Engineer: Which surface of the target does the binder cover?

Analyst: A patch of helices, strands and loops on L-rhamnose mutarotase from Staphylococcaceae. The structures and effects on binding are a prediction model's presumably reasonable guesses, not measurements.

Engineer: The target sequence is: MNKIANVMYVKKGCYEEYKKRHDLIWPEMKEMLKNHGVSNYHIYLNEKNGELFTVLDIENQSLYSEIANHKICQEWWDYMADIMYVNSDNSPKYQLLKEVFFLE

The starting minibinder, 72 residues long, is: MSDEEILAAAREYSRELERALREARSEEELQEAAAAIRRRHRRRIPTEEENERFNRALRENGLLPNFLEPPF

This is the structural model for those sequences.
Amino acid sequence: MNKIANVMYVKKGCYEEYKKRHDLIWPEMKEMLKNHGVSNYHIYLNEKNGELFTVLDIENQSLYSEIANHKICQEWWDYMADIMYVNSDNSPKYQLLKEVFFLE
Amino acid sequence: MSDEEILAAAREYSRELERALREARSEEELQEAAAAIRRRHRRRIPTEEENERFNRALRENGLLPNFLEPPF
């Protein structure tokens, strides 16, 4: 298992809606993520500025890399795009974060 | 699309993404380039069945670069 961390950005005024949409995550989206080796997926919101910090476990990077081309993921991006800052294909704008400390 | 057309699309996608990796001058530029590439291929491959064949071609031929995939 490898850990990945990112930051994404939700629009001001949309924080409750962001949580609501994830509370109602599509069963197909959940199943697709599990089938691609994703587990322990946490998203933390900094309510001061709309930063969404993600931490997740991935089984391997090859499976993870397929997700962006999966139709369900792309439809999820389309669905979420109105409340997030996004690229031209509705994927979230993001920065990959480096792990700088681990305590067993 | 035929199997040959699906494989050709997958190879083109891979080449475009590898070029973006070489040429992008910032993480933002890379993300937008990758987004444009994905958007074009979504339009080219409109059905779920064709999308599954495309993804399989990418996997079976080792055509996915190992890098910065967007989150979800």

Each design mutates the incumbent, the best binder so far. How does Pro65Val/Pro70His fare?

Analyst: In the binder's tail loop, Pro65 grazes target Ser65, while Pro70 rests on target Ala68, Trp77, Ser91 and Tyr94. The design ranks better and becomes the incumbent. Val65 still only grazes, and His70 keeps just Tyr94, but binder Arg38 takes over Ala68 and Trp77. That may compensate, though neither mutation can be credited alone.

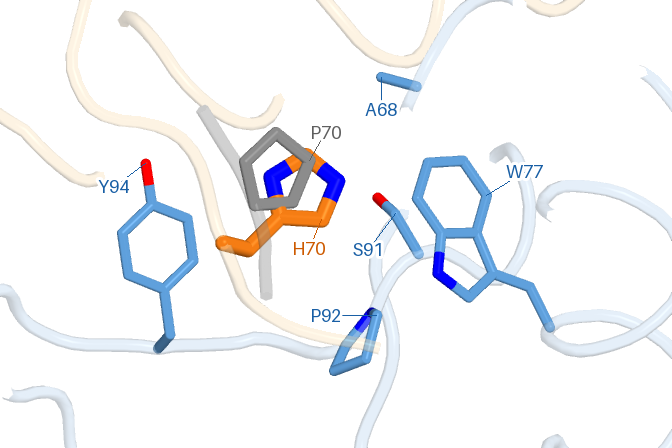
Pro70His near target Trp77, Ser91 and Tyr94, with the old side chain gray, the new one orange and target residues blue. Here and below, any dashes link polar atoms that lie close in one sampled model; the description keeps to bonds found in a majority of the models.

Engineer: What about Arg39Ala/Phe72Met?

Analyst: Arg39, in the binder's second helix, brushes target Ser88 and Asp89. The terminal Phe72 sits in a largely hydrophobic pocket of target His22, Ile25, Met29, Leu33, Tyr41 and Trp76. Computed binding drops sharply, and the binder cannot be placed reliably. Flexible methionine may anchor the tail poorly, but the two effects are inseparable.

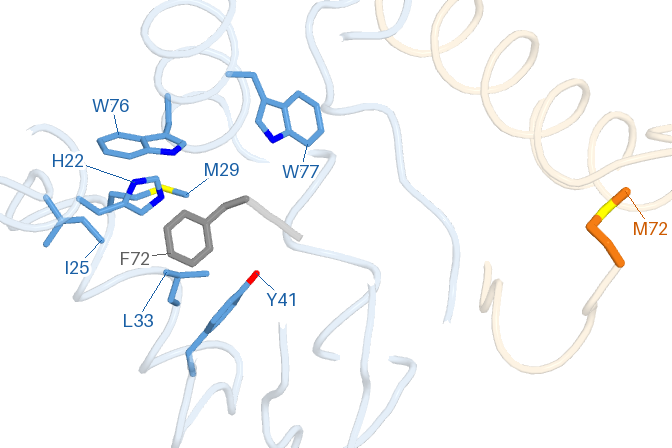
Phe72Met overlaid on the earlier pose, among target Met29, Leu33, Tyr41 and Trp76.

Engineer: And Arg39Asp/Phe67Tyr?

Analyst: Arg39 lies beside target Ser88 and Asp89, and the tail's Phe67 hydrogen-bonds through its backbone to target Ser65. This ranks far worse. Tyr67 finds no lasting partner, and binder Glu32 loses its bond to the Ser88 backbone. Asp39 also puts a negative charge near Asp89, which may repel it.

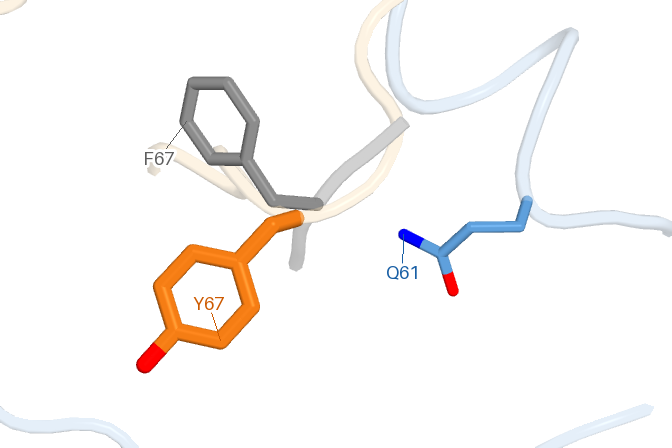
Phe67Tyr shown with target Gln61.

Engineer: What does Gln31Arg/Asn55Ala do?

Analyst: Gln31, in the second helix, hydrogen-bonds to the backbone of target Tyr94, as the third helix's Asn55 does to that of target Asn69. Computed binding goes down steeply. Arg31 preserves the Tyr94 contacts, whereas Ala55 holds nothing steadily, so the missing asparagine amide is the likelier cause.

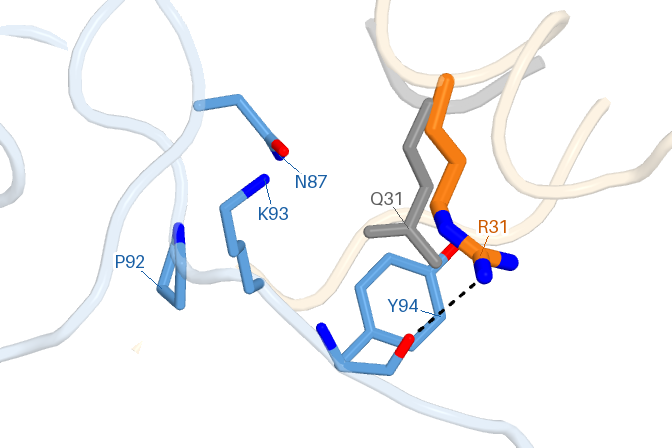
Gln31Arg beside target Lys93 and Tyr94.

Engineer: How about Asn55Trp/Glu69Val?

Analyst: Asn55 has that bond to target Asn69, and the backbone of the tail's Glu69 bonds to target Tyr64. The pair ranks much worse. Trp55 lies against target Glu66 and Asn69, and Val69 against Tyr64, but both bonds disappear, along with binder Asn51's to target Lys71. Nonpolar contact seems a poor substitute here.

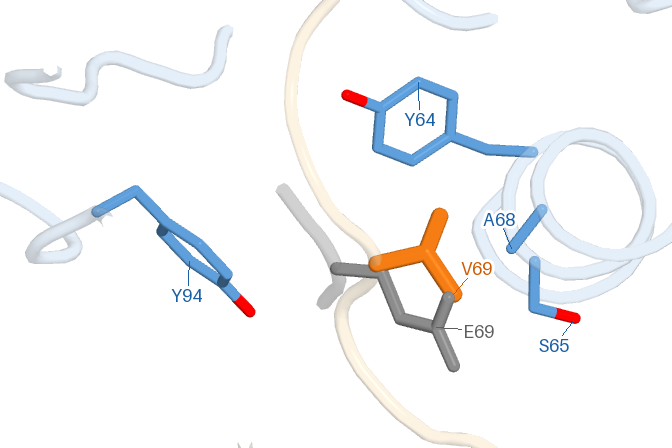
Glu69Val near target Tyr64, Ser65 and Tyr94.

Engineer: And Leu58Phe/Glu69Asp?

Analyst: Leu58, in the third helix, just reaches target Asn69, while Glu69 bonds to target Tyr64. Computed binding falls a long way. Phe58 gains little, and Asp69 touches target Ile4 and Tyr64 without the bond. Binder Asn51 and Asn55 also lose backbone partners at target Lys71 and Asn69, suggesting a less well seated helix.

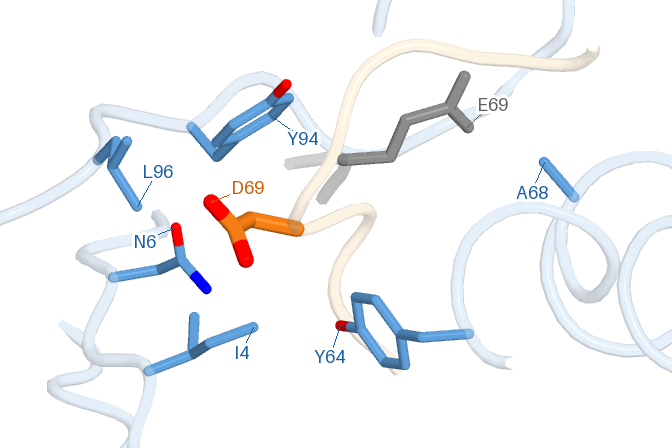
Glu69Asp with target Ile4, Tyr64 and Tyr94.

Engineer: What happens with Ala36Ile/Arg59Leu?

Analyst: The second helix's Ala36 skims target Ser88, and the third helix's Arg59 forms a salt bridge with target Glu66. The design ranks far worse. Ile36 adds no real contact, and Leu59 only brushes target Ser62 and Glu66. Losing the charge pair probably matters most.

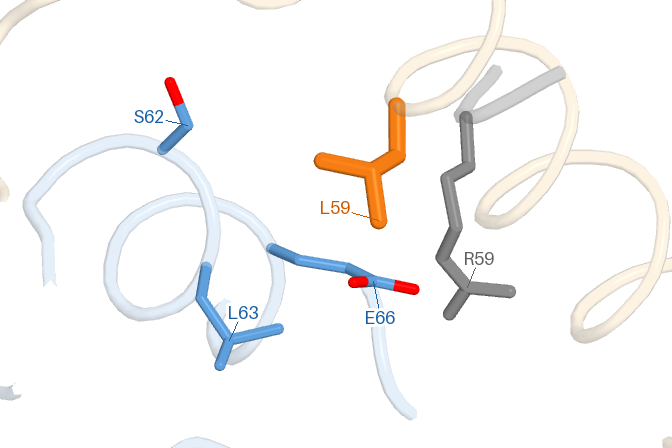
Arg59Leu beside target Ser62, Leu63 and Glu66.

Engineer: What about Glu48Leu/His70Pro?

Analyst: Glu48, in the third helix, sits near the likewise negative target Glu28, and His70 leans on target Tyr94. Computed binding goes up, and both mutations carry forward. Leu48 meets target Lys71, while the restored Pro70 covers target Trp77, Ser91 and Tyr94. Relieved repulsion, leucine's fit against lysine's hydrocarbon stem, or a stiffer tail could each contribute.

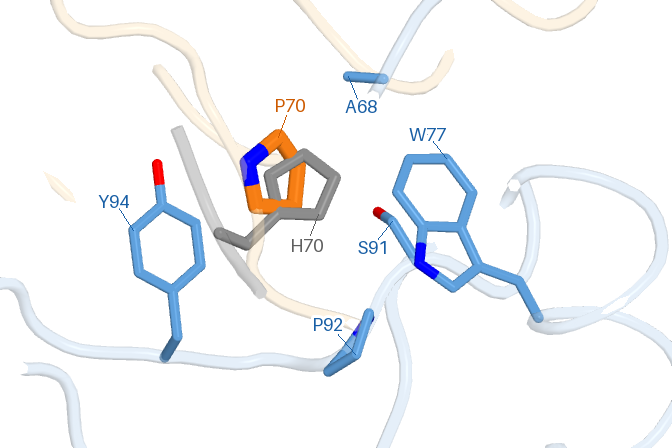
His70Pro among target Trp77, Ser91 and Tyr94.

Engineer: And Asn55Asp/Leu64Phe?

Analyst: Asn55 touches target Glu66 and bonds to target Asn69, while the tail's Leu64 rests on target Ser62 and Ser65. This ranks much worse. Phe64 contacts target Ser65 and Glu66. Asp55 cannot donate the amide's hydrogen bond and faces that same glutamate with a like charge, a plausible double penalty.

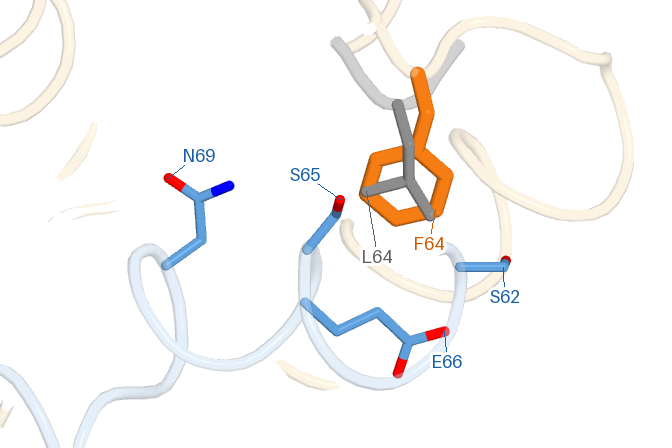
Leu64Phe near target Ser62, Ser65 and Glu66.

Engineer: How does Asn66Glu do alone?

Analyst: The tail's Asn66 touches target Gln61 and hydrogen-bonds to target Ser65. The design ranks better and is the new incumbent. The glutamate spans target Gln61, Ser62 and Ser65, bonding to Ser62, while binder Phe67 gains a backbone bond to Ser65. Its longer reach seems to suit this polar patch.

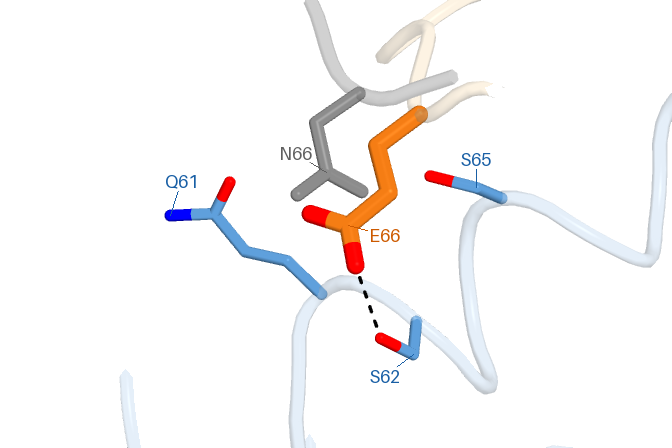
Asn66Glu beside target Gln61, Ser62 and Ser65.

Engineer: What about Arg39Pro/Leu58Phe?

Analyst: Arg39 skirts target Ser88 and Asp89, and Leu58 now rests against target Asn69. Computed binding goes down sharply. Pro39 meets Asp89, but Phe58 hardly reaches Asn69, and binder Asn55 and Glu66 lose their hydrogen bonds. Proline may strain the helix, though Phe58 also appears in an earlier losing design.

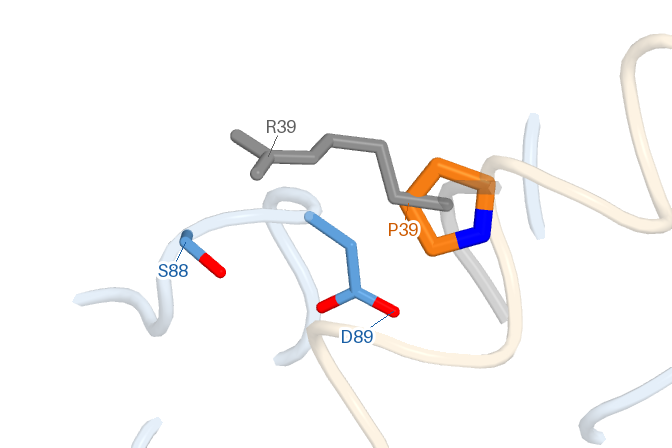
Arg39Pro next to target Ser88 and Asp89.

Engineer: And Glu69Val by itself?

Analyst: Glu69 here bonds through its backbone to target Tyr64 and lies against target Trp77 and Tyr94. It ranks worse. Val69 contacts target Tyr64 and Ser65 instead, and the backbone bonds from binder positions 67 and 69 vanish. Branched valine may change how the tail lies.

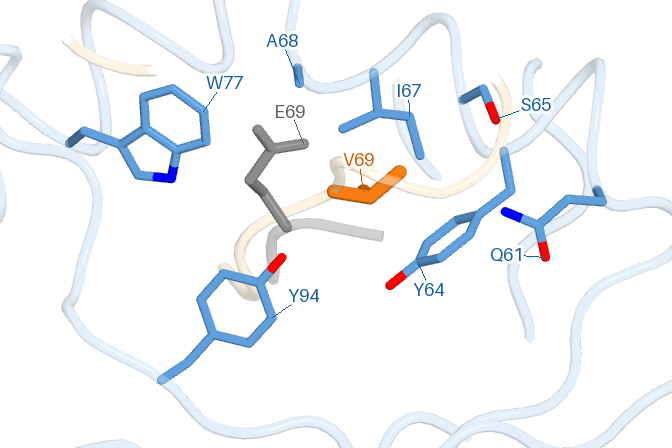
Glu69Val among target Tyr64, Ser65, Trp77 and Tyr94.

Engineer: What does Leu48Tyr/Phe72Ile do?

Analyst: Leu48 leans on target Lys71, and Phe72 fills the hydrophobic pocket, its backbone bonded to target Tyr41. Computed binding is about level, so the incumbent stays. Tyr48 adds contact with target Ile72 and a bond to target Glu75. The binder's Ile72 touches the same pocket residues, its backbone bonding to target Tyr18 and His22. An aromatic ring may be unnecessary there, unless Tyr48 masks a cost.

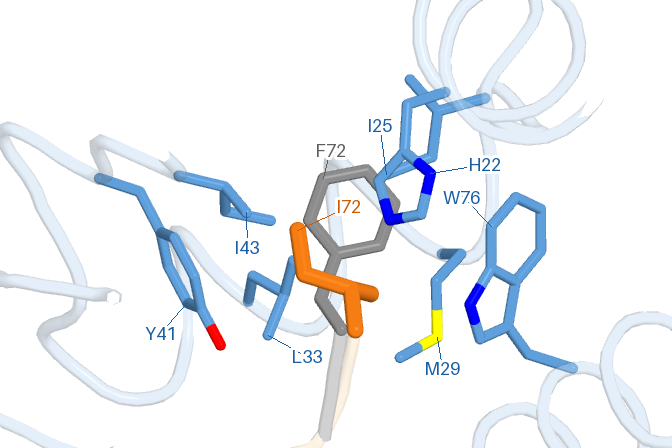
Phe72Ile among target His22, Met29, Tyr41 and Trp76.

Engineer: How about Leu64Arg/Leu68Trp?

Analyst: In the tail, Leu64 covers target Ser62, Ser65 and Glu66, and Leu68 nestles among target Ile4, Gln61, Tyr64 and Leu96. The design ranks far worse. Arg64 keeps only Ser62, forming a bond there as binder Glu66 loses its own. Trp68 adds target Ile58 and a backbone bond to target Tyr94. These mixed changes don't clearly explain the drop.

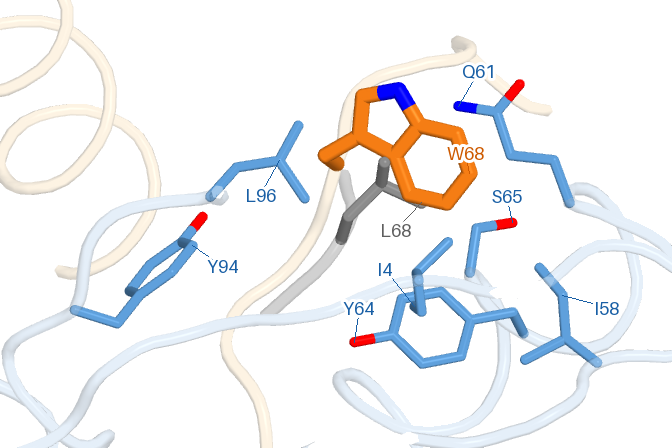
Leu68Trp with target Ile4, Ile58, Tyr64 and Leu96.

Engineer: And Ala36Arg/Phe72Ser?

Analyst: Ala36 grazes target Ser88, and Phe72 occupies the pocket. Computed binding falls steeply. Arg36 remains marginal, Ser72 has no stable contact, and the binder shifts position. Small, polar serine probably cannot anchor the tail, although its effect isn't isolated.

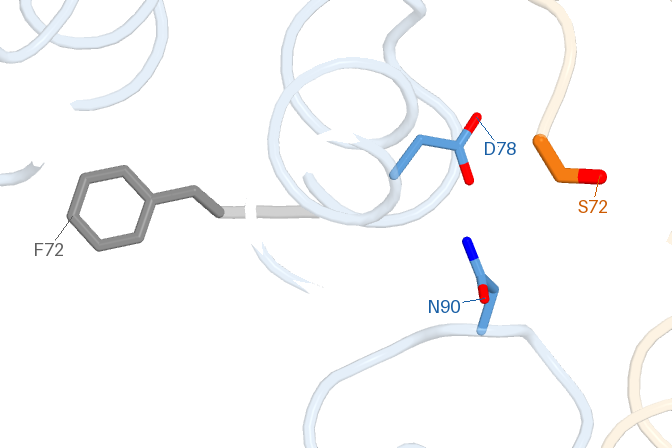
Phe72Ser with target Asp78 and Asn90, the earlier binder overlaid on the new pose.

Engineer: What about Ala35Phe?

Analyst: Ala35, in the second helix, sits against target Asp89. This ranks much worse. Phe35 also reaches target Asn87, but binder Gln31, Glu32 and Arg38 lose hydrogen bonds to target Tyr94, Ser88 and Ser91 respectively. The ring likely wedges the helix away from the target.

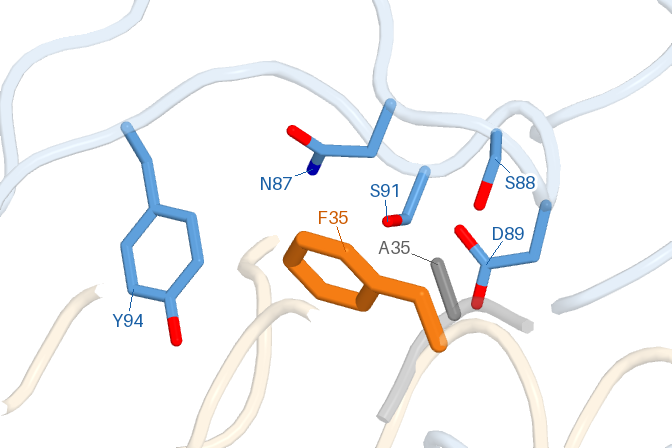
Ala35Phe near target Asn87, Ser88, Asp89 and Ser91.

Engineer: Which design is best overall?

Analyst: The one carrying Glu48Leu/Pro65Val/Asn66Glu, with Pro70 restored. It ranks far better than the start, with a confidently predicted interface. Its sequence is: MSDEEILAAAREYSRELERALREARSEEELQEAAAAIRRRHRRRIPTLEENERFNRALRENGLLVEFLEPPF

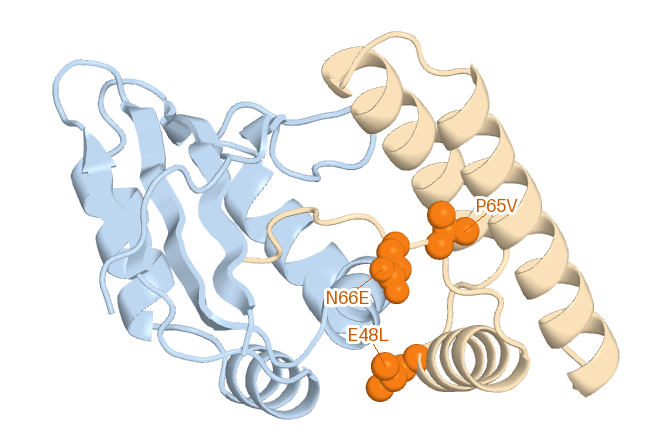
The final complex, target pale blue and binder pale orange, with side chains that differ from the start as orange spheres.

Engineer: So what does this target want from a binder?

Analyst: The predictions favor a tail ending in a substantial hydrophobe, Phe72 or perhaps isoleucine, with Leu64 and Leu68 lying along the target. Single mutations support glutamate at binder positions 66 and 69, and a small residue at 35, where it appears to let Gln31, Glu32 and Arg38 reach their partners. Paired mutations suggest, less firmly, an amide at 55 for the target Asn69 backbone, a positive charge at 59 for target Glu66, and an uncharged side chain at 48.

They disfavor bulk at 35 and valine at 69, and probably methionine or serine at 72, phenylalanine at 58, proline within the second helix, and acids facing the target's acids. Added contact seldom improves computed binding when existing hydrogen bonds are lost for it.